# Substitutions in a minibinder designed against a Bacteroidota thioredoxin

The target was thioredoxin from an unclassified member of the Bacteroidota.

Target sequence: MKTIKSEGEFRDITGASGTVLVDFFATWCEPCKWLDSILESIDASLPDGSLILKIDSDLYSYLASEYEVRSVPTLLLFVDGKVAWRMNGFKTGPELLEVMETFSRGT

Starting minibinder: GLRERWMRELRESLEEVRDEFIEYLRRVFRNNGISEEDFEELIESEDLYYFYWLYEQGHGPENAVEFFRYLRARR

Structure prediction before any mutation:
Amino acid sequence: MKTIKSEGEFRDITGASGTVLVDFFATWCEPCKWLDSILESIDASLPDGSLILKIDSDLYSYLASEYEVRSVPTLLLFVDGKVAWRMNGFKTGPELLEVMETFSRGT
Amino acid sequence: GLRERWMRELRESLEEVRDEFIEYLRRVFRNNGISEEDFEELIESEDLYYFYWLYEQGHGPENAVEFFRYLRARR
């Protein structure tokens, strides 16, 4: 899993072709830490052309505001540069893999 | 910031239904073998608001129990 280190890195990765699961988190957020363990468990099993990207919502508060992130954790799925799905909360590892596979097969 | 605004909103929402939510969560914990002492410690902590948030998002009892066990495993 990758935690972004700049806004430019976020835009380069999410703007590319492929599937990016974005996790907006905060360091004070216990459910975020719980989701982090779930994401770690599936990271090696992601569909080809997919990745997980983590964003500290306090460090990148402008990005969080842009995507209307009002609670943490918030998940966004970018497919070929566009947000295709979002959720406030968490899902199990298998559910997340299913979401990523479903949307990566669009068209 | 985000923490202060979000926690304020959760506190305000929880206060409207506090007794009902605590009763619900007590039954969930009891039915899953979690001690009353652990439950009482939880409801006096800020972690209670995270359990309320899970509930408000539509997550069921099994998710609450799993989250509690996650928190305990880290102690």

All structures and binding effects described here were predicted by computation, and none was measured.

## Tryptophan 6 to glutamine and tyrosine 50 to aspartate

The first variant changed the binder's tryptophan 6 to glutamine and tyrosine 50 to aspartate, and computed binding went up. In helix 1, Trp6 had rested against the target's Trp28, Ser71 and Val72. Gln6 still touched Trp28 and Ser71, and it formed a hydrogen bond to the backbone of Val72, a suitable partner for its amide. In helix 3, Tyr50 had hydrogen-bonded to the backbone of the target's Trp28 and lain across Cys29, Glu30 and Pro31, whereas Asp50 reached only Pro31.

Elsewhere, the binder's Leu2 gained contact with the target's Val72, and its Leu71 lost contact with Glu30. Neither substitution could be credited separately, and both were carried into the template, the best design so far and the basis for each new variant.

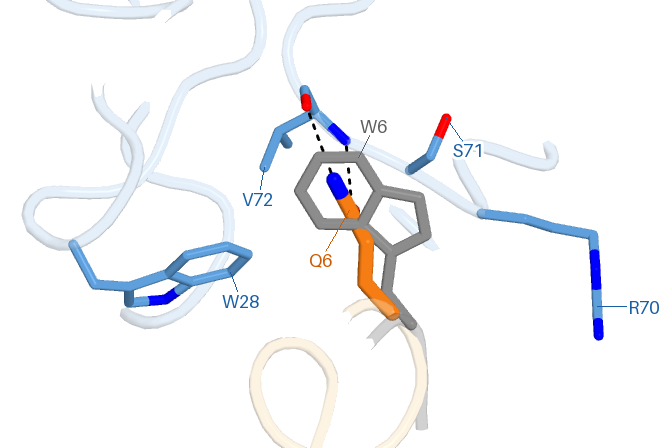
Tryptophan 6 to glutamine beside the target's Trp28, Arg70, Ser71 and Val72, with the old side chain gray, the new one orange and target residues blue. Here and below, any dashes link polar atoms that lie close in one sampled model; the text goes by what most predictions agree on, which may be fewer bonds.

## Leucine 2 to tryptophan and lysine in place of leucine 54

Changing leucine 2 to tryptophan and leucine 54 to lysine sent computed binding sharply down. Leu2, in helix 1, had touched the target's Trp28 and Val72, while Leu54, in helix 3, had sat against its Trp34 and Phe90. The variant could not be placed reliably on the target. A bulky indole might have crowded the first site, or a charge might have suited the aromatic second site poorly, but these possibilities could not be separated. Both leucines were kept.

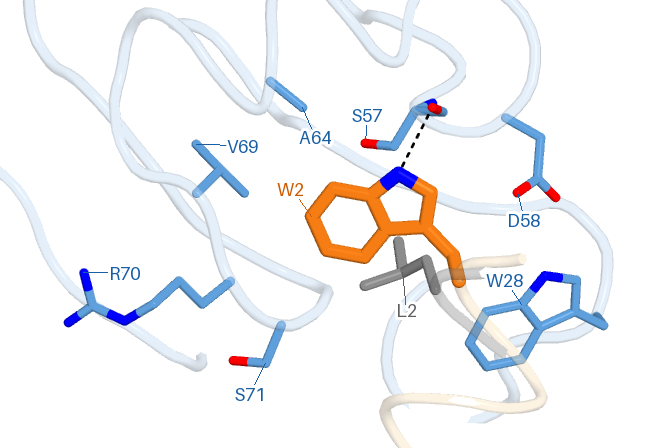
Leucine 2 to tryptophan, shown with target residues including Trp28, Val69, Arg70 and Ser71.

## Histidine 59 to leucine

With histidine 59 changed to leucine, computed binding rose. From the loop after helix 3, His59 had touched only the target's Phe90; Leu59 reached Trp34 as well. A nonpolar side chain probably covered these two aromatic residues better than the polar imidazole had. The binder's Arg75 also gained a salt bridge to the target's Glu30. Leu59 joined the template.

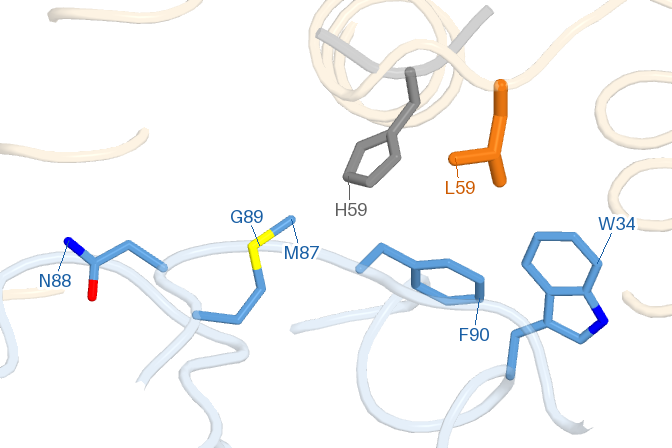
Histidine 59 to leucine near the target's Trp34, Met87, Asn88, Gly89 and Phe90.

## Aspartate 50 to methionine

Computed binding fell steeply when aspartate 50 was changed to methionine. Both side chains touched the target's Pro31, so the longer, more hydrophobic one found no new partner, and the salt bridge from the binder's Arg75 to the target's Glu30 disappeared. A short polar residue may have fitted this part of helix 3 better, although the local contacts did not explain so large a loss. Asp50 stayed.

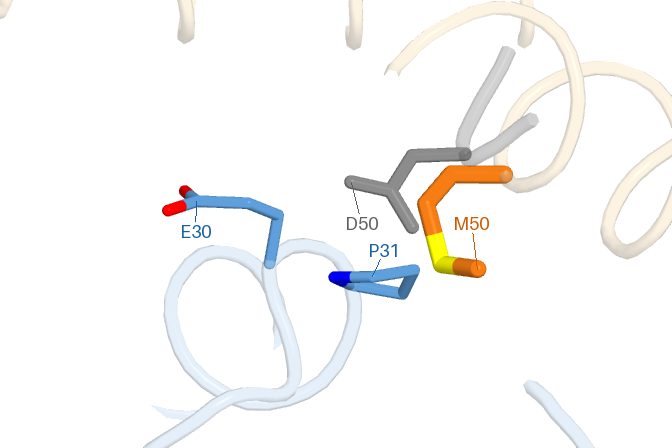
Aspartate 50 to methionine beside the target's Glu30 and Pro31.

## Leucine 2 to phenylalanine

The substitution of leucine 2 to phenylalanine lowered computed binding. Leu2 had fitted against the target's Trp28, Arg70 and Val72. The ring retained Trp28 and Arg70 and extended to Ser57, Ala64, Val69 and Ser71, but gave up Val72. Touching more of the target was therefore no advantage, perhaps because a rigid, flat side chain matched the site less well than a branched aliphatic one. The template kept Leu2.

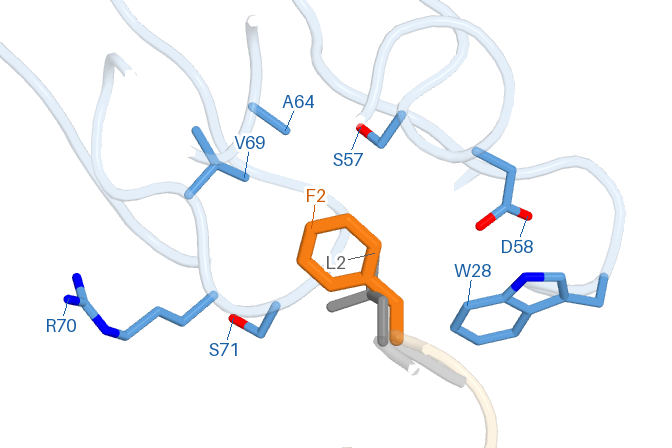
Leucine 2 to phenylalanine among the target's Trp28, Ser57, Asp58, Ala64, Val69, Arg70 and Ser71.

## Phenylalanine 67 to leucine

Changing phenylalanine 67 to leucine brought a large drop in computed binding. Phe67 had projected from helix 4 onto the target's Glu30, Pro31 and Trp34, and with leucine there the prediction settled on no dependable arrangement of the complex. Because leucine is also hydrophobic, the size and flat face of the ring were probably what mattered, aromatic rings being good partners for proline and tryptophan. Phe67 was retained.

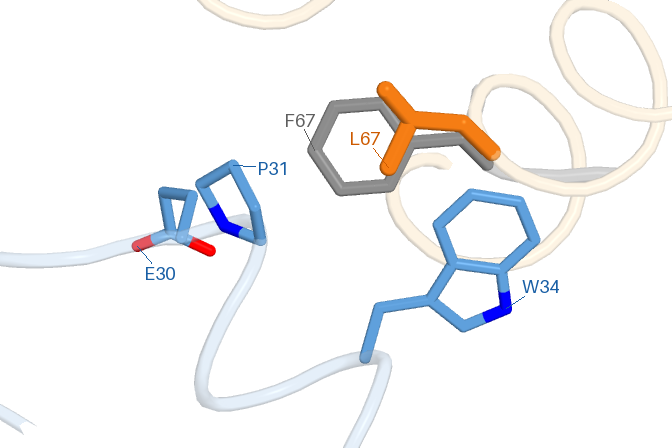
Phenylalanine 67 to leucine next to the target's Glu30, Pro31 and Trp34.

## Arginine 3 to phenylalanine

When arginine 3 was changed to phenylalanine, computed binding went down markedly. This helix 1 position touched the target's Trp28 before and after, so the contacts left the loss unexplained. Arginine can lay its long side chain against an indole while keeping its charged end hydrated, and phenylalanine may have been a poor replacement in that role. The substitution was dropped.

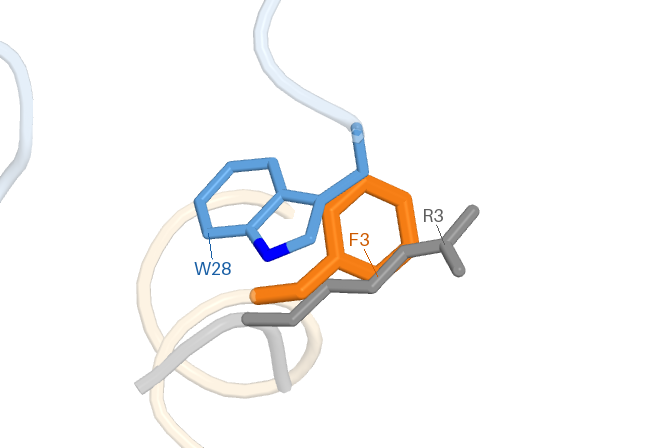
Arginine 3 to phenylalanine beside the target's Trp28.

## Arginine 5 to isoleucine

Computed binding was essentially unchanged by the substitution of arginine 5 to isoleucine. Arg5, in helix 1, had leaned on the target's Arg70 and hydrogen-bonded to its backbone, while Ile5 made no lasting contact. That interaction apparently contributed little, possibly because it also brought two positive side chains together. With nothing gained, the template kept Arg5.

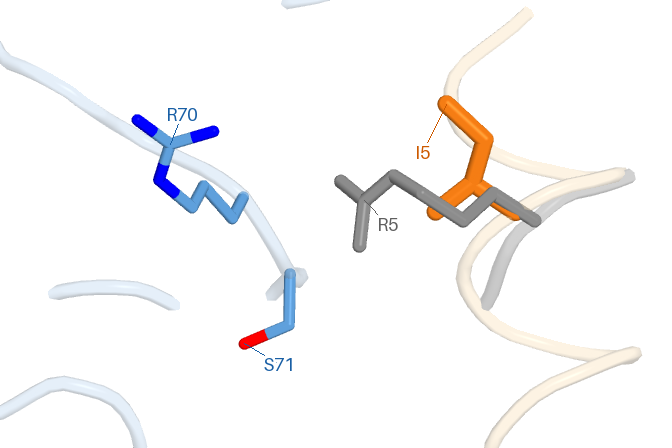
Arginine 5 to isoleucine near the target's Arg70 and Ser71.

## Aspartate 50 to leucine and arginine 74 to glutamate

A variant that changed aspartate 50 to leucine and arginine 74 to glutamate showed a decline in computed binding. Leu50 touched the target's Glu30 instead of Pro31. Arg74, in helix 4, had formed a salt bridge with Glu30 while lying near the target's like-charged Lys33, and Glu74 engaged neither steadily.

Other contacts shifted too. The binder's Trp53 left Pro73 and Gly89 and met Trp28 and Cys29, its Met7 reached Trp28, and its Leu2 lost Val72. Both the broken salt bridge and another hydrophobic residue at position 50 were plausible causes, and neither substitution was adopted.

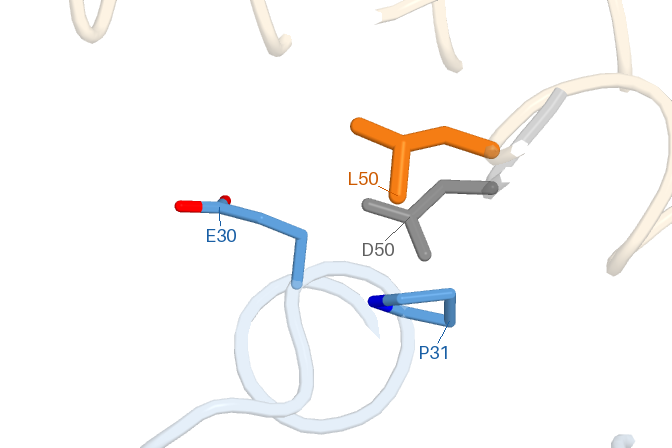
Aspartate 50 to leucine beside the target's Glu30 and Pro31.

## Tyrosine 70 to glutamate

The change of tyrosine 70 to glutamate took computed binding down. Tyr70, in helix 4, had covered the target's Lys33 and Trp34 and hydrogen-bonded to the Lys33 backbone. Glu70 kept Trp34 and found a hydrogen bond to Ser37, but formed no salt bridge with Lys33. The binder's Arg74 now rested against that lysine, with their charges no longer close. These adjustments seemed not to repay the loss of the ring and its backbone bond, and Tyr70 remained.

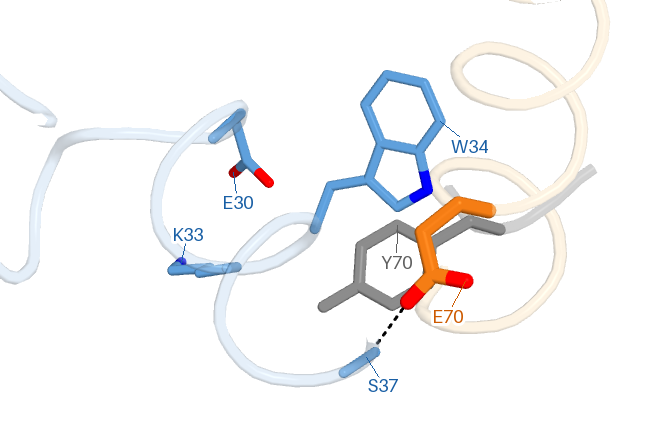
Tyrosine 70 to glutamate with the target's Glu30, Lys33, Trp34 and Ser37.

## Leucine 2 to isoleucine

Changing leucine 2 to isoleucine left computed binding about level. Ile2 preserved the contacts with the target's Trp28 and Arg70 and exchanged Val72 for Val69 and Ser71. The binder's Gln6 lost its contact with Trp28, and its Phe67 lost Pro31. Phenylalanine at position 2 had also given up Val72, so aliphatic character and moderate size seemed to matter more than that particular contact. The template was left as it stood.

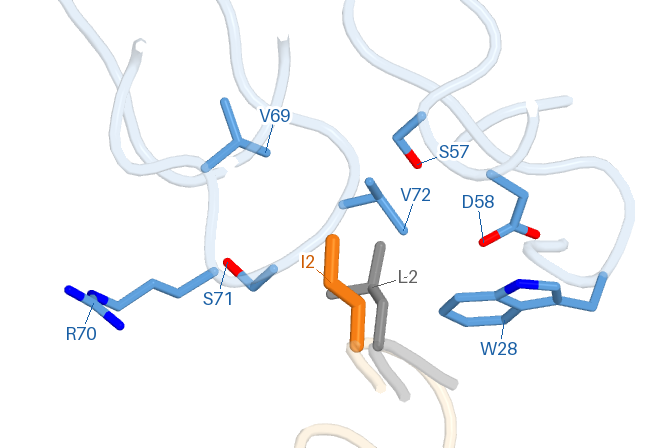
Leucine 2 to isoleucine among target residues including Trp28, Val69, Arg70, Ser71 and Val72.

## Leucine 2 to histidine

Computed binding dropped far when leucine 2 was changed to histidine. Where leucine had met the target's Trp28, Arg70 and Val72, histidine only grazed Trp28. Farther away, the binder's Phe67 lost Pro31 and its Arg75 lost the salt bridge to Glu30. Being polar as well as flat, the imidazole presumably could not supply the nonpolar packing that leucine and isoleucine had. Leu2 was again kept.

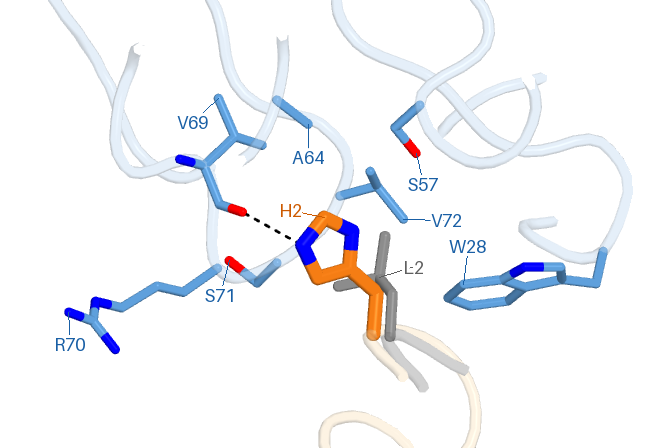
Leucine 2 to histidine, drawn with target residues including Trp28, Val69, Arg70, Ser71 and Val72.

## Arginine 5 to aspartate and glutamine 6 to asparagine

Together, the substitutions of arginine 5 to aspartate and glutamine 6 to asparagine drove computed binding down heavily. Neither new residue held a stable contact, so helix 1 lost its hydrogen bonds to the backbone of the target's Arg70 and Val72, along with the packing of Gln6 on Trp28 and Ser71. The binder's Arg75 also lost its salt bridge to Glu30.

Since isoleucine had been tolerated at position 5, a reasonable inference was that asparagine, one methylene shorter than glutamine, could not reach Val72. Aspartate might nevertheless have done harm of its own, for example by weakening the helix. Both substitutions were discarded.

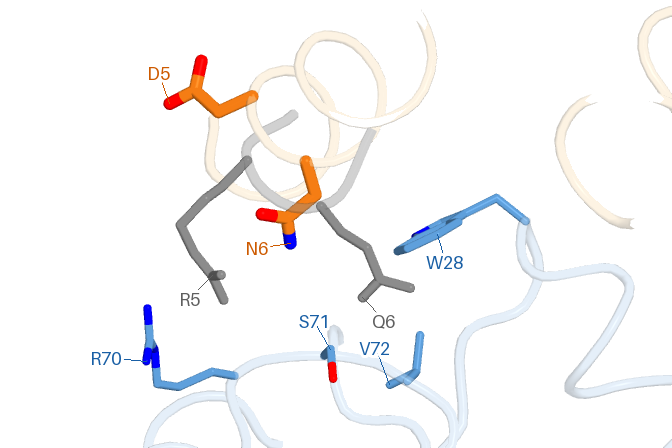
Glutamine 6 to asparagine and arginine 5 to aspartate near the target's Trp28, Arg70, Ser71 and Val72.

## Tryptophan 53 to phenylalanine

Computed binding went up on changing tryptophan 53 to phenylalanine. In the template, Trp53 had stretched from helix 3 across the target's Pro31, Pro73, Gly89 and Phe90. Phe53 touched only the prolines, and the binder's Gln57 gained a hydrogen bond to the backbone of Phe90. The smaller ring may have preserved the useful packing while leaving room for that bond. Phe53 entered the template.

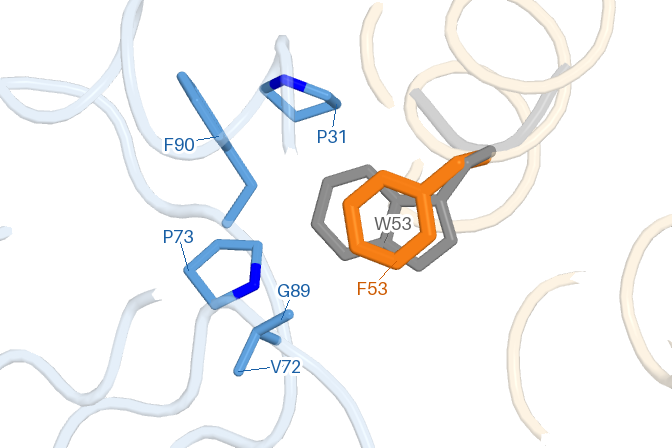
Tryptophan 53 to phenylalanine with the target's Pro31, Val72, Pro73, Gly89 and Phe90.

## Arginine 3 to tyrosine and leucine 59 to isoleucine

Changing arginine 3 to tyrosine and leucine 59 to isoleucine reduced computed binding. Tyr3 added the target's Cys29 and Val72 to the existing contact with Trp28, while Ile59 kept Phe90 but lost Trp34. The binder's Leu2 and Gln6 both left Trp28, Leu2 gained a backbone hydrogen bond to Asp58, and Phe53 moved from Pro31 to Ser71 and Val72.

The tyrosine may have displaced its neighbors, or isoleucine, which branches nearer the backbone, may have spanned the aromatic patch less well. Their effects were not separable, and neither was carried forward.

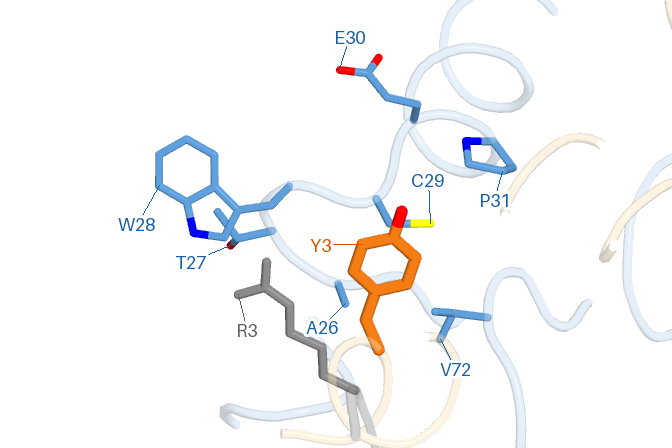
Arginine 3 to tyrosine beside the target's Val72 and its segment from Ala26 to Pro31.

## Glutamate 40 to arginine

Computed binding held steady when glutamate 40 was changed to arginine. Neither side chain made a persistent contact with the target from this position in helix 2, which probably explained why reversing the charge mattered so little. The only contact gained was between the binder's Asp50 and the target's Glu30. The template retained Glu40.

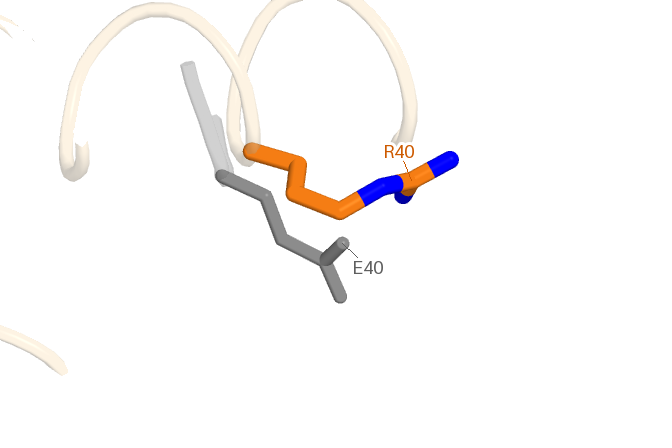
Glutamate 40 to arginine, with no target residue near enough to be drawn.

## Glutamine 6 to phenylalanine and phenylalanine 67 to isoleucine

With glutamine 6 changed to phenylalanine and phenylalanine 67 to isoleucine, computed binding fell a long way. Gln6 had touched the target's Trp28 and Ser71 and bonded to the Val72 backbone, and Phe67 had lain against Glu30 and Trp34. No trustworthy complex was predicted for the variant. The earlier result with leucine suggested that removing the ring at position 67 could have been enough, although a phenylalanine side chain at position 6 also could not make the backbone bond. Neither substitution was kept.

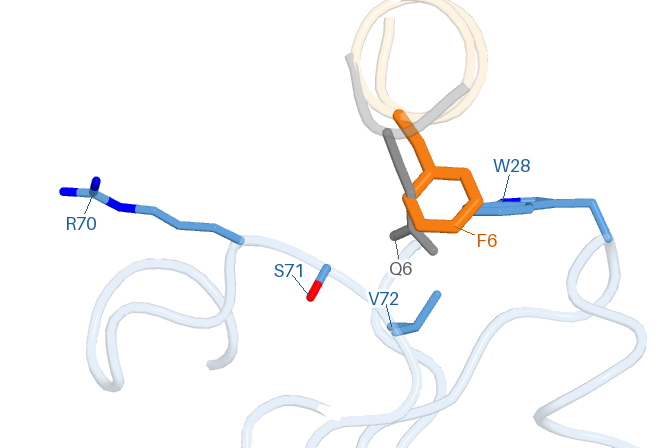
Glutamine 6 to phenylalanine, with the variant laid onto the template's pose beside the target's Trp28, Arg70, Ser71 and Val72.

## The resulting design and the preferences of the target

The best design carried tryptophan 6 to glutamine, tyrosine 50 to aspartate, tryptophan 53 to phenylalanine and histidine 59 to leucine. Its computed binding stood far above that of the starting minibinder, and its interface was predicted with confidence.

Final sequence: GLRERQMRELRESLEEVRDEFIEYLRRVFRNNGISEEDFEELIESEDLYDFYFLYEQGLGPENAVEFFRYLRARR

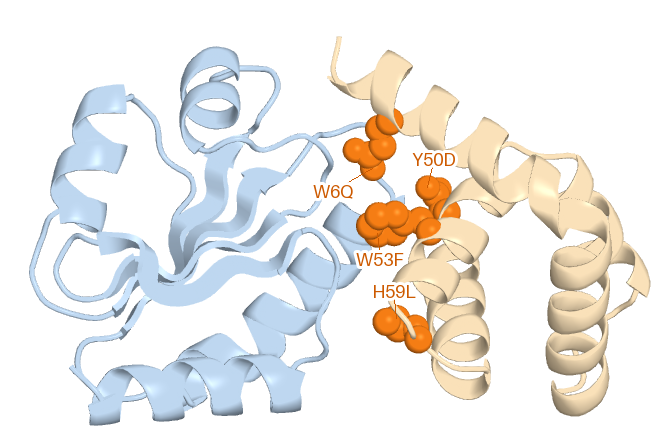
The whole final complex, with the target pale blue, the binder pale orange and the side chains that differ from the start as orange spheres.

Against the target's Trp28 and its loop from Arg70 to Val72, the predictions favored a medium-sized aliphatic residue at binder position 2, arginine at 3 and glutamine at 6, whose amide reached the target's backbone. Around the target's Pro31 and Pro73, they favored aspartate at 50 and phenylalanine at 53, although Asp50, like Gln6, was introduced only as part of a pair. The target's Trp34 and Phe90 were best served by leucine at 59 and the retained Leu54, with the binder's Gln57 bonding to the Phe90 backbone. On the target helix bearing Glu30, Lys33 and Trp34, the preferred binder residues were Phe67 and Tyr70, with Arg74 and Arg75 pairing with Glu30.

The predictions argued against rings at binder positions 2 and 3, hydrophobic replacements for Asp50, and removal of the rings at 67 and 70. Variants that shortened Gln6 or placed a charge at 54 or an acid at 74 also lost computed binding, though each carried a second substitution. Isoleucine at 5 and arginine at 40 made little difference. Overall, the predictions favored side chains matched to the shape of each site over those that simply touched more of the target.